# A minibinder against an actinomycete nucleotidyltransferase

An aspartate sat among leucines on one helix of the target, a nucleotidyltransferase family protein from Actinomycetes. Nearby strands and helices completed a largely nonpolar site for a 68-residue minibinder.

Target sequence: MLQRAPALGVGDWWLTAGVLFQTAWNGLAGRPPGTGVRDADLFYWDADTSWDAEDAVIRRAADLFADVPVPVEVRNEARVHLWYADRFGTAAPAPFRDCRQAIDAFAAVCCAVGVTVADDGPRLYAPYGLDDLLGMVVRPNPHSPAPRGVYEAKAARWQAVWPELTVLPFDS

Starting binder: MVQTVEEELRGLSLATKRRWVAGGEDAARAFYSAVAAAMPGRSPEERERQLDRMLAVWRELRDEVERQ

All structures and outcomes here were computed, and none was measured in a laboratory. Each step made substitutions in the binder and was compared with the parent, the best design up to that point.

## Step 1: Glu8Arg/Ala30His

Glu8, in the binder's first helix, lay against target Leu124 and Leu130, while Ala30 in the third helix only grazed target Thr23. Predicted affinity rose, and the variant became the parent.

Arg8 kept Leu124 and hydrogen-bonded to the backbone of target Ala126. His30 reached target Asn26, Gly27 and Pro33 and bonded to the Arg31 backbone. Either could have helped, outweighing the loss of binder Ser13's bonds to target Asp131.

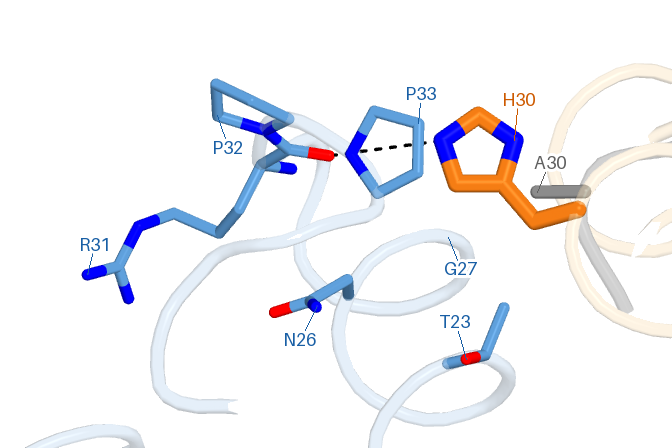
Ala30His near target Thr23, Asn26, Gly27, Arg31 and Pro33, with the old side chain gray, the new one orange and target residues blue. These views use one predicted model apiece and draw its polar contacts as dashes; only those that persist from model to model count as bonds in the text.

## Step 2: Trp20Met/Ala27Gln

Trp20, in the second helix, rested on target Leu134, and Ala27 met target Gly27 and Leu28. The pair was predicted to be strongly deleterious and was dropped.

The model could not place this variant reliably. Flexible methionine may have replaced the rigid ring poorly, or glutamine may have crowded the target helix.

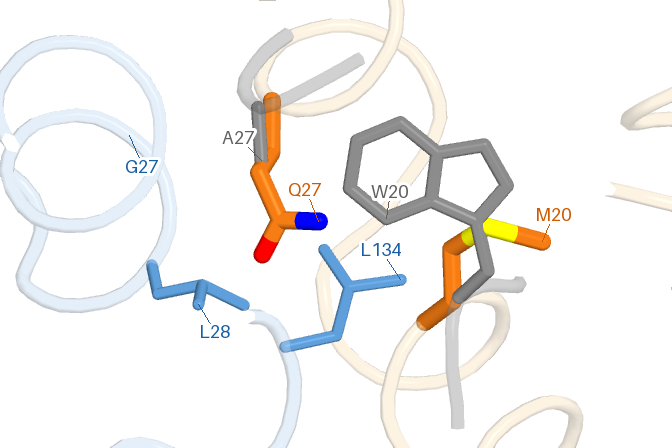
Trp20Met and Ala27Gln beside target Gly27, Leu28 and Leu134.

## Step 3: Val5Thr/Ala34Lys

Val5 touched target Pro122 and shared a backbone hydrogen bond with it; Ala34 sat against target Thr23. Predicted affinity fell sharply, so the parent stayed.

No dependable binding arrangement emerged. Both substitutions put polar groups at close nonpolar contacts, where shedding water would probably have been costly.

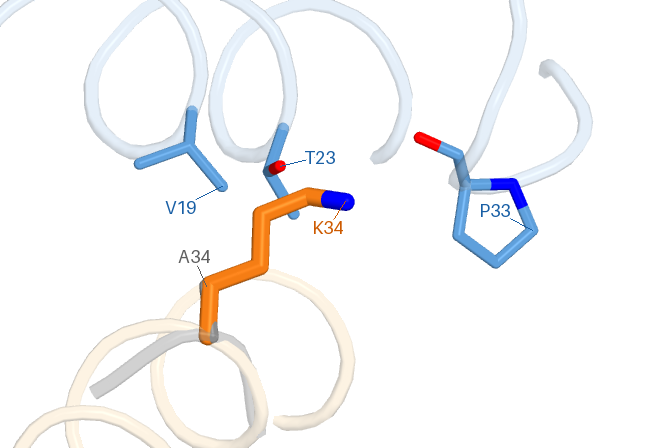
Ala34Lys, with the variant laid onto the parent's pose, near target Val19, Thr23 and Pro33.

## Step 4: Val5Tyr/Arg19Asn

Val5 again started on target Pro122, while Arg19 formed a salt bridge with target Asp131 and leaned on Leu134. This variant was predicted to bind far more weakly and was discarded.

Its placement was uncertain. Asparagine lacked the charge and reach for the salt bridge, and tyrosine may have been too bulky.

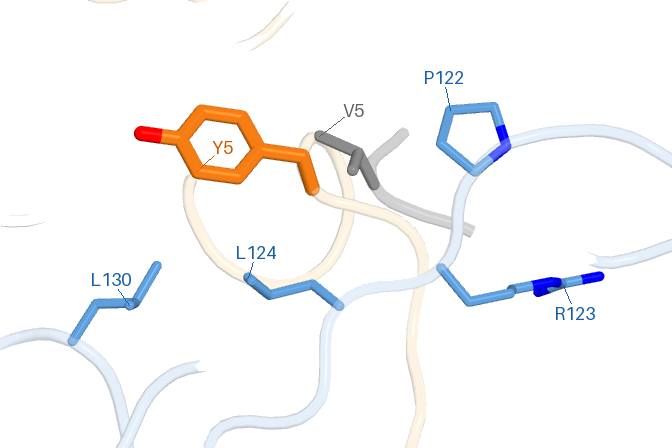
Val5Tyr beside target Pro122, Arg123, Leu124 and Leu130.

## Step 5: Ala37Lys/Met39Leu

Ala37, late in the third helix, brushed target Val68, and Met39 in the following loop contacted target Val117. Together the substitutions were expected to hurt badly, and neither was kept.

Lys37 only skimmed target Phe65, Val68 and Pro69, whereas Leu39 held Val117 and added Pro122. Binder Val2 and Val5 lost backbone hydrogen bonds. A charge facing a nonpolar patch was one plausible cause.

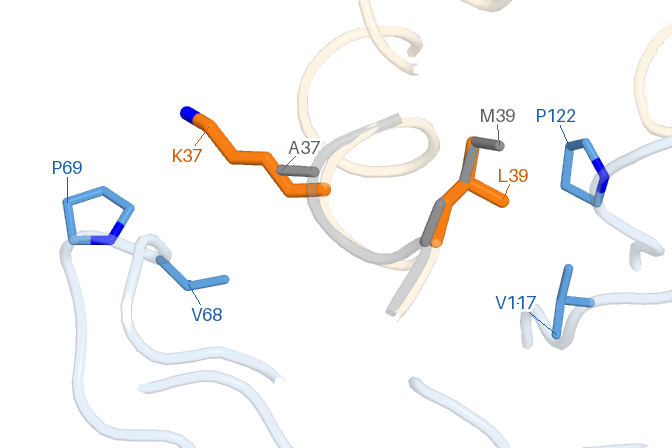
Ala37Lys and Met39Leu with target Val68, Pro69, Val117 and Pro122.

## Step 6: Met1Ser/Trp20Phe

Met1 had no lasting contact with the target, and Trp20 lay on target Leu134. The variant was predicted to bind more tightly and took over as parent.

Phe20 preserved the Leu134 contact, and Ser1 lightly touched target Leu124 and Tyr125. Binder Val5 gained target Leu124 but lost its backbone bond to Pro122. A smaller aromatic ring apparently sufficed, although the gain could not be assigned to either substitution.

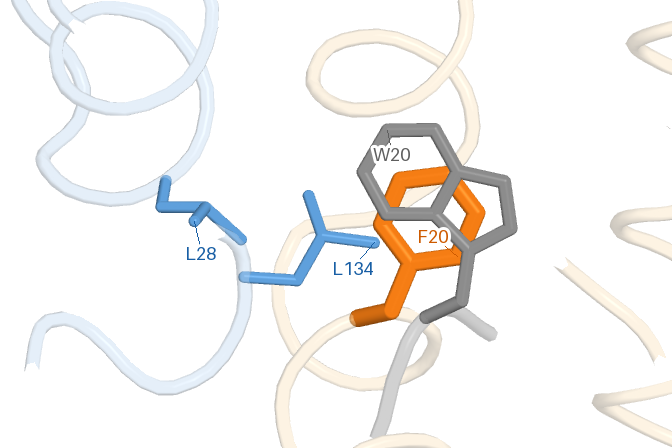
Trp20Phe next to target Leu28 and Leu134.

## Step 7: Pro40Ser/Gln50Ser

Pro40, in the loop after the third helix, covered target Leu64 and Phe65; Gln50, in the fourth helix, touched target Pro122. Predicted affinity fell, and the parent was retained.

Ser40 made no stable contact, and Ser50 scarcely reached Pro122. The short polar side chains probably buried less surface, and losing proline may also have loosened the loop.

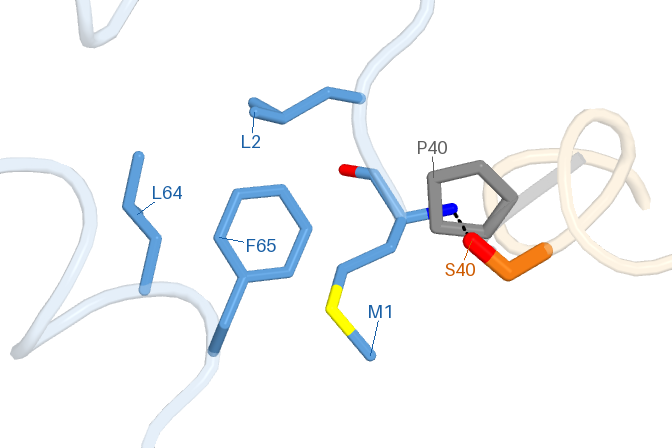
Pro40Ser near target Met1, Leu2, Leu64 and Phe65.

## Step 8: Leu9Ala/Glu46Ile

Leu9 made glancing contact with target Leu130 and Leu134, while Glu46 had no regular partner on the target. The combination was predicted to be deleterious and was set aside.

Neither new residue engaged the target, and binder Leu12 and Ser13 lost contacts with target Asp131. Leu9 may have braced that stretch of the binder, though Ile46 could also have been responsible.

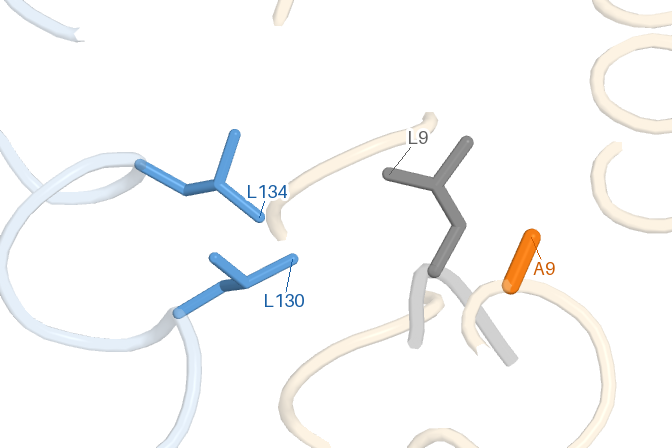
Leu9Ala beside target Leu130 and Leu134.

## Step 9: Val5Ile/Ala38Leu

Val5 spanned target Pro122 and Leu124, and Ala38 nestled against target Leu15 and Val115. Much weaker binding was predicted, which left the parent in place.

Ile5 kept only Pro122, and Leu38 only Leu15. Larger side chains thus made fewer contacts, suggesting that at least one spot had no spare room.

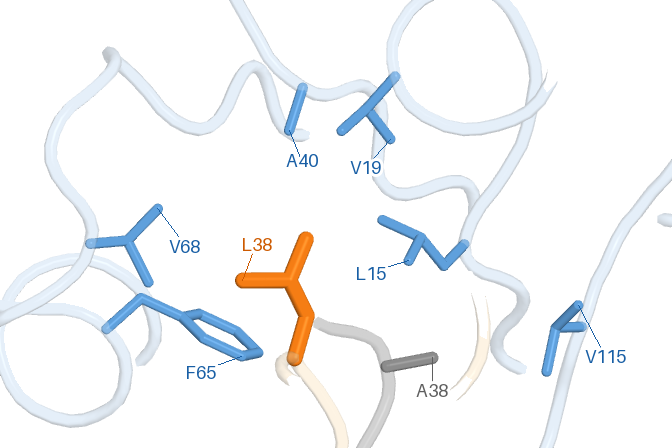
Ala38Leu among target Leu15, Val19, Phe65, Val68 and Val115.

## Step 10: Ala27Gln/Ala38Tyr

Ala27 was by now only loosely against target Gly27 and Leu28, while Ala38 met target Leu15 and Val115. Predicted affinity dropped steeply, and the pair was rejected.

Gln27 made firmer contact with the same partners, but Tyr38 lost both of alanine's and merely grazed target Leu2. Binder Val5, Arg19 and His30 also shed contacts, as might happen if the ring forced the binder to shift.

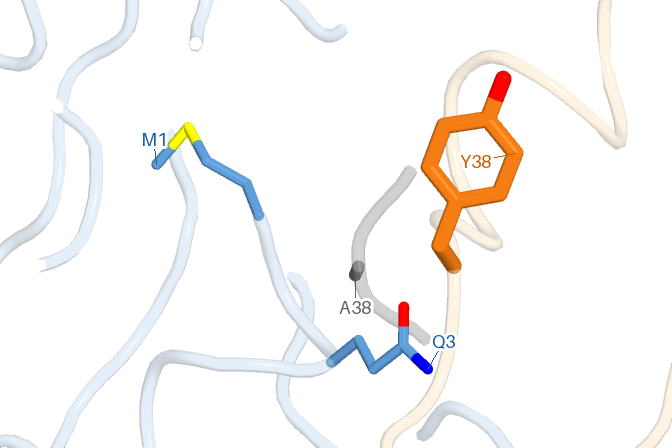
Ala38Tyr, with the parent laid onto the new pose, near target Met1 and Gln3.

## Step 11: His30Arg/Gln50Thr

His30 contacted target Asn26, Gly27 and Pro33 and bonded to the Arg31 backbone; Gln50 lay on target Pro122. These substitutions were expected to hurt considerably and were not carried forward.

Thr50 still touched Pro122, but Arg30 retained only Pro33. Histidine's compact ring probably fitted this helix end and loop better than a long, flexible cation did, though position 50 changed too.

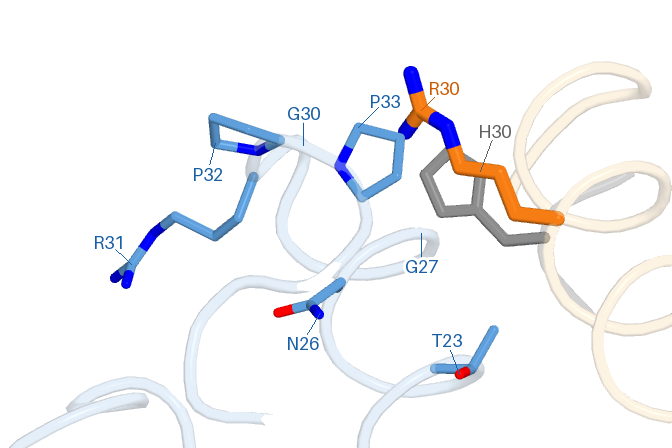
His30Arg with target Thr23, Asn26, Gly27, Arg31 and Pro33.

## Step 12: Thr16Lys/Ala37Val

Thr16 hydrogen-bonded to target Asp131 and touched Leu134, while Ala37 lay at the fringe of target Leu15, Phe65 and Val68. The variant was predicted to bind much more weakly, so the parent stood.

Val37 settled against Leu15 and Val68. Lys16 touched target Asp131, Leu134 and Gly135 but formed neither a hydrogen bond nor a salt bridge, and binder Ser13 lost its backbone bond to Asp131. The aspartate seemed to need a well-placed donor more than an opposite charge.

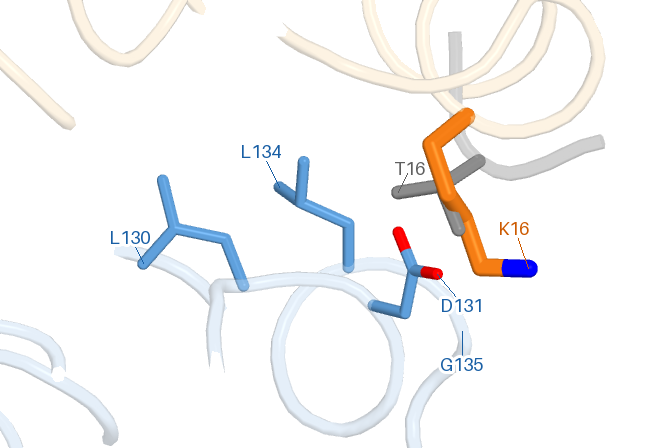
Thr16Lys beside target Leu130, Asp131, Leu134 and Gly135.

## Step 13: Val2Ile/Met39Ile

Val2 lay against target Trp14, Arg123 and Tyr125, and Met39 against target Pro122. A large fall in predicted affinity followed, and both substitutions were dropped.

Each isoleucine kept its predecessor's partners. Elsewhere, binder Leu12 lost target Asp131 and binder Val35 gained target Val115. Such modest differences did not explain the result.

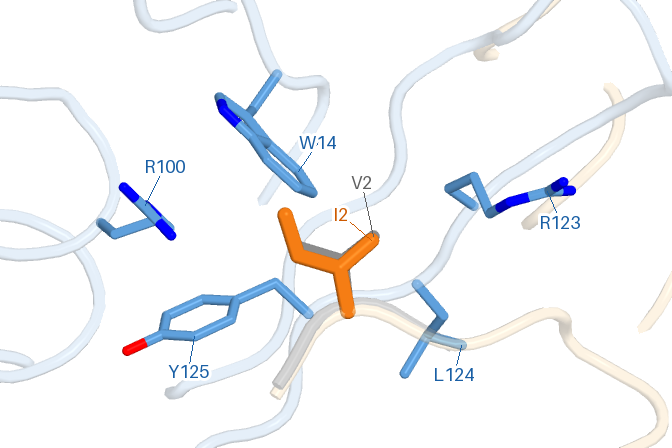
Val2Ile with target Trp14, Arg100, Arg123, Leu124 and Tyr125.

## Step 14: Arg8Glu/Ala37Ile

Arg8 contacted target Leu124, Ala126 and Leu130 and bonded to the Ala126 backbone; Ala37 still only skirted target Leu15, Phe65 and Val68. The pair was predicted to be beneficial and became the new parent.

Glu8, the starting residue restored, kept both leucines and gave up Ala126. Ile37 engaged Leu15 and Val68, and binder Gln50 and Arg53 gained hydrogen bonds to the target Asp120 backbone. Filling the nonpolar patch plausibly helped. Valine had reached the same partners in step 12, where Lys16 may have masked any benefit.

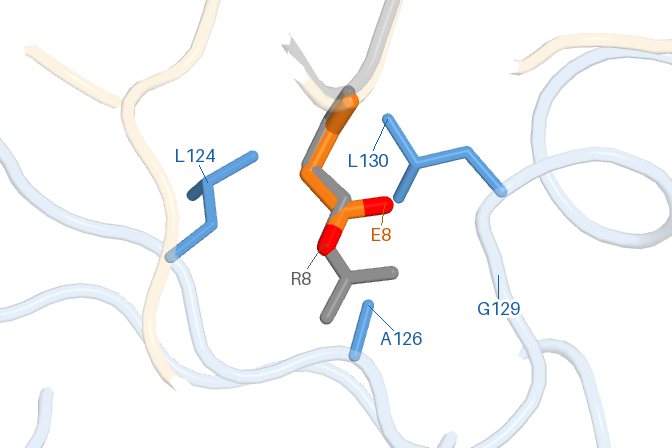
Arg8Glu near target Leu124, Ala126, Gly129 and Leu130.

## Step 15: Ala38Lys/Arg53Lys

Ala38 now touched target Trp13, Leu15 and Val115, and its backbone bonded to target Arg4. Arg53 bonded to the target Asp120 backbone. Predicted affinity fell a long way, and the parent was unchanged.

Neither lysine held a consistent contact, and binder Val5 and Val35 lost target Pro122. A long, charged side chain probably could not occupy alanine's tight nonpolar niche, and Lys53 did not reproduce arginine's bond.

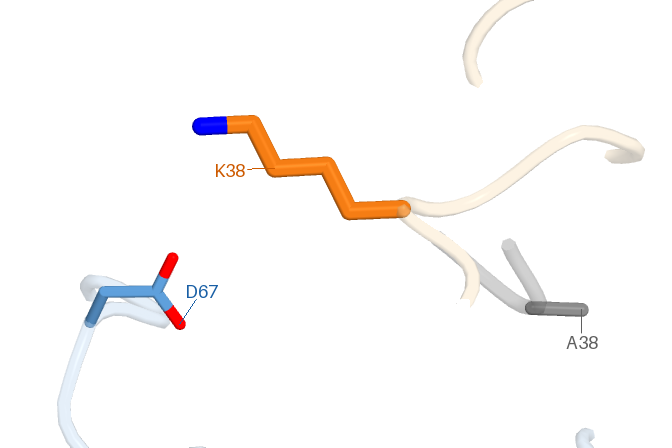
Ala38Lys, with the parent laid onto the new pose, near target Asp67.

## Step 16: Val35Leu/Ala38Leu

Val35 bridged target Val115 and Pro122, a helical turn before Ala38 in its niche of target Trp13, Leu15 and Val115. The double substitution was predicted to be strongly deleterious and was not adopted.

Leu35 lost Pro122, while Leu38 lost Trp13 and the backbone bond to target Arg4. Binder Gln50 also released target Asp120. The added bulk probably held the third helix away from the target strands.

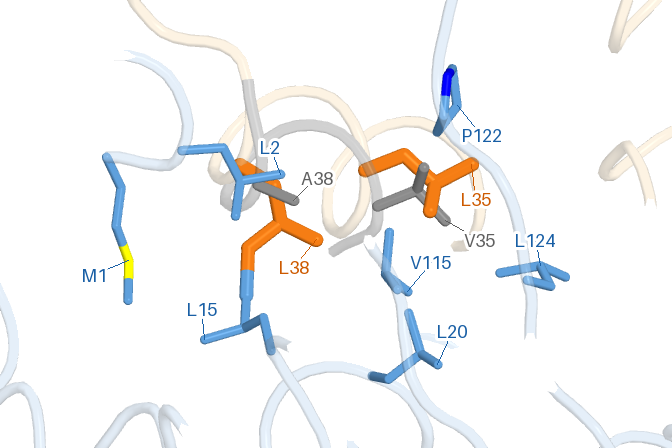
Val35Leu and Ala38Leu among target Leu15, Leu20, Val115, Pro122 and Leu124.

## What the target wanted

The best design came from step 14 and differed from the start by Met1Ser/Trp20Phe/Ala30His/Ala37Ile. It was predicted to bind far more tightly than the starting binder, with a confidently modelled interface.

Final binder: SVQTVEEELRGLSLATKRRFVAGGEDAARHFYSAVAIAMPGRSPEERERQLDRMLAVWRELRDEVERQ

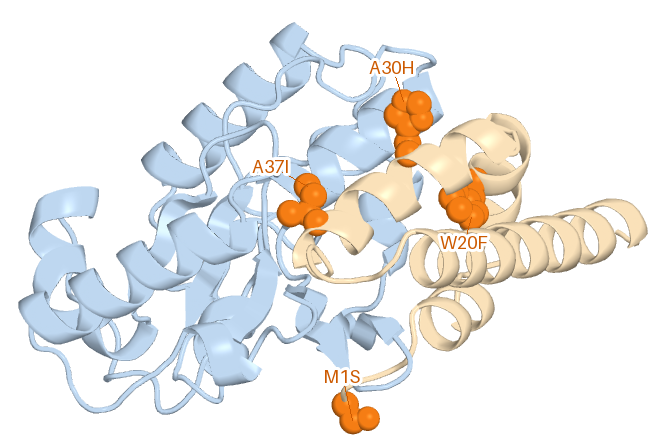
The final complex, with the target pale blue, the binder pale orange and side chains that differ from the start as orange spheres.

Because substitutions always came in pairs, each single-position preference remained an inference. Along the binder's third helix and the next loop, the predictions favored His30 by the target's Asn26–Pro33 stretch, small nonpolar Ala34 and Val35, Ile37 against target Leu15 and Val68, Met39 by target Val117 and Pro122, and Pro40 over target Leu64 and Phe65. Position 38 gave the most consistent signal, since every variant with a residue larger than alanine there was predicted to bind far more weakly.

Around target Asp131, the favored design offered short hydroxyl donors at Ser13 and Thr16, with Leu12 and aromatic Phe20 covering target Leu134 and Arg19 bonding to the target Gly135 backbone. Valines at binder positions 2 and 5 suited the target's Pro122–Tyr125 strand, while binder Arg42, Gln50 and Arg53 supplied hydrogen bonds to the target backbone from Ala118 to Asp120.

The predictions argued against extra bulk where alanine or valine already fitted closely, against lysine at positions 16, 34, 37 and 38, and against trimming Leu9 or Pro40. They favored adding size where a small residue only just reached the target, with histidine at 30 and isoleucine at 37.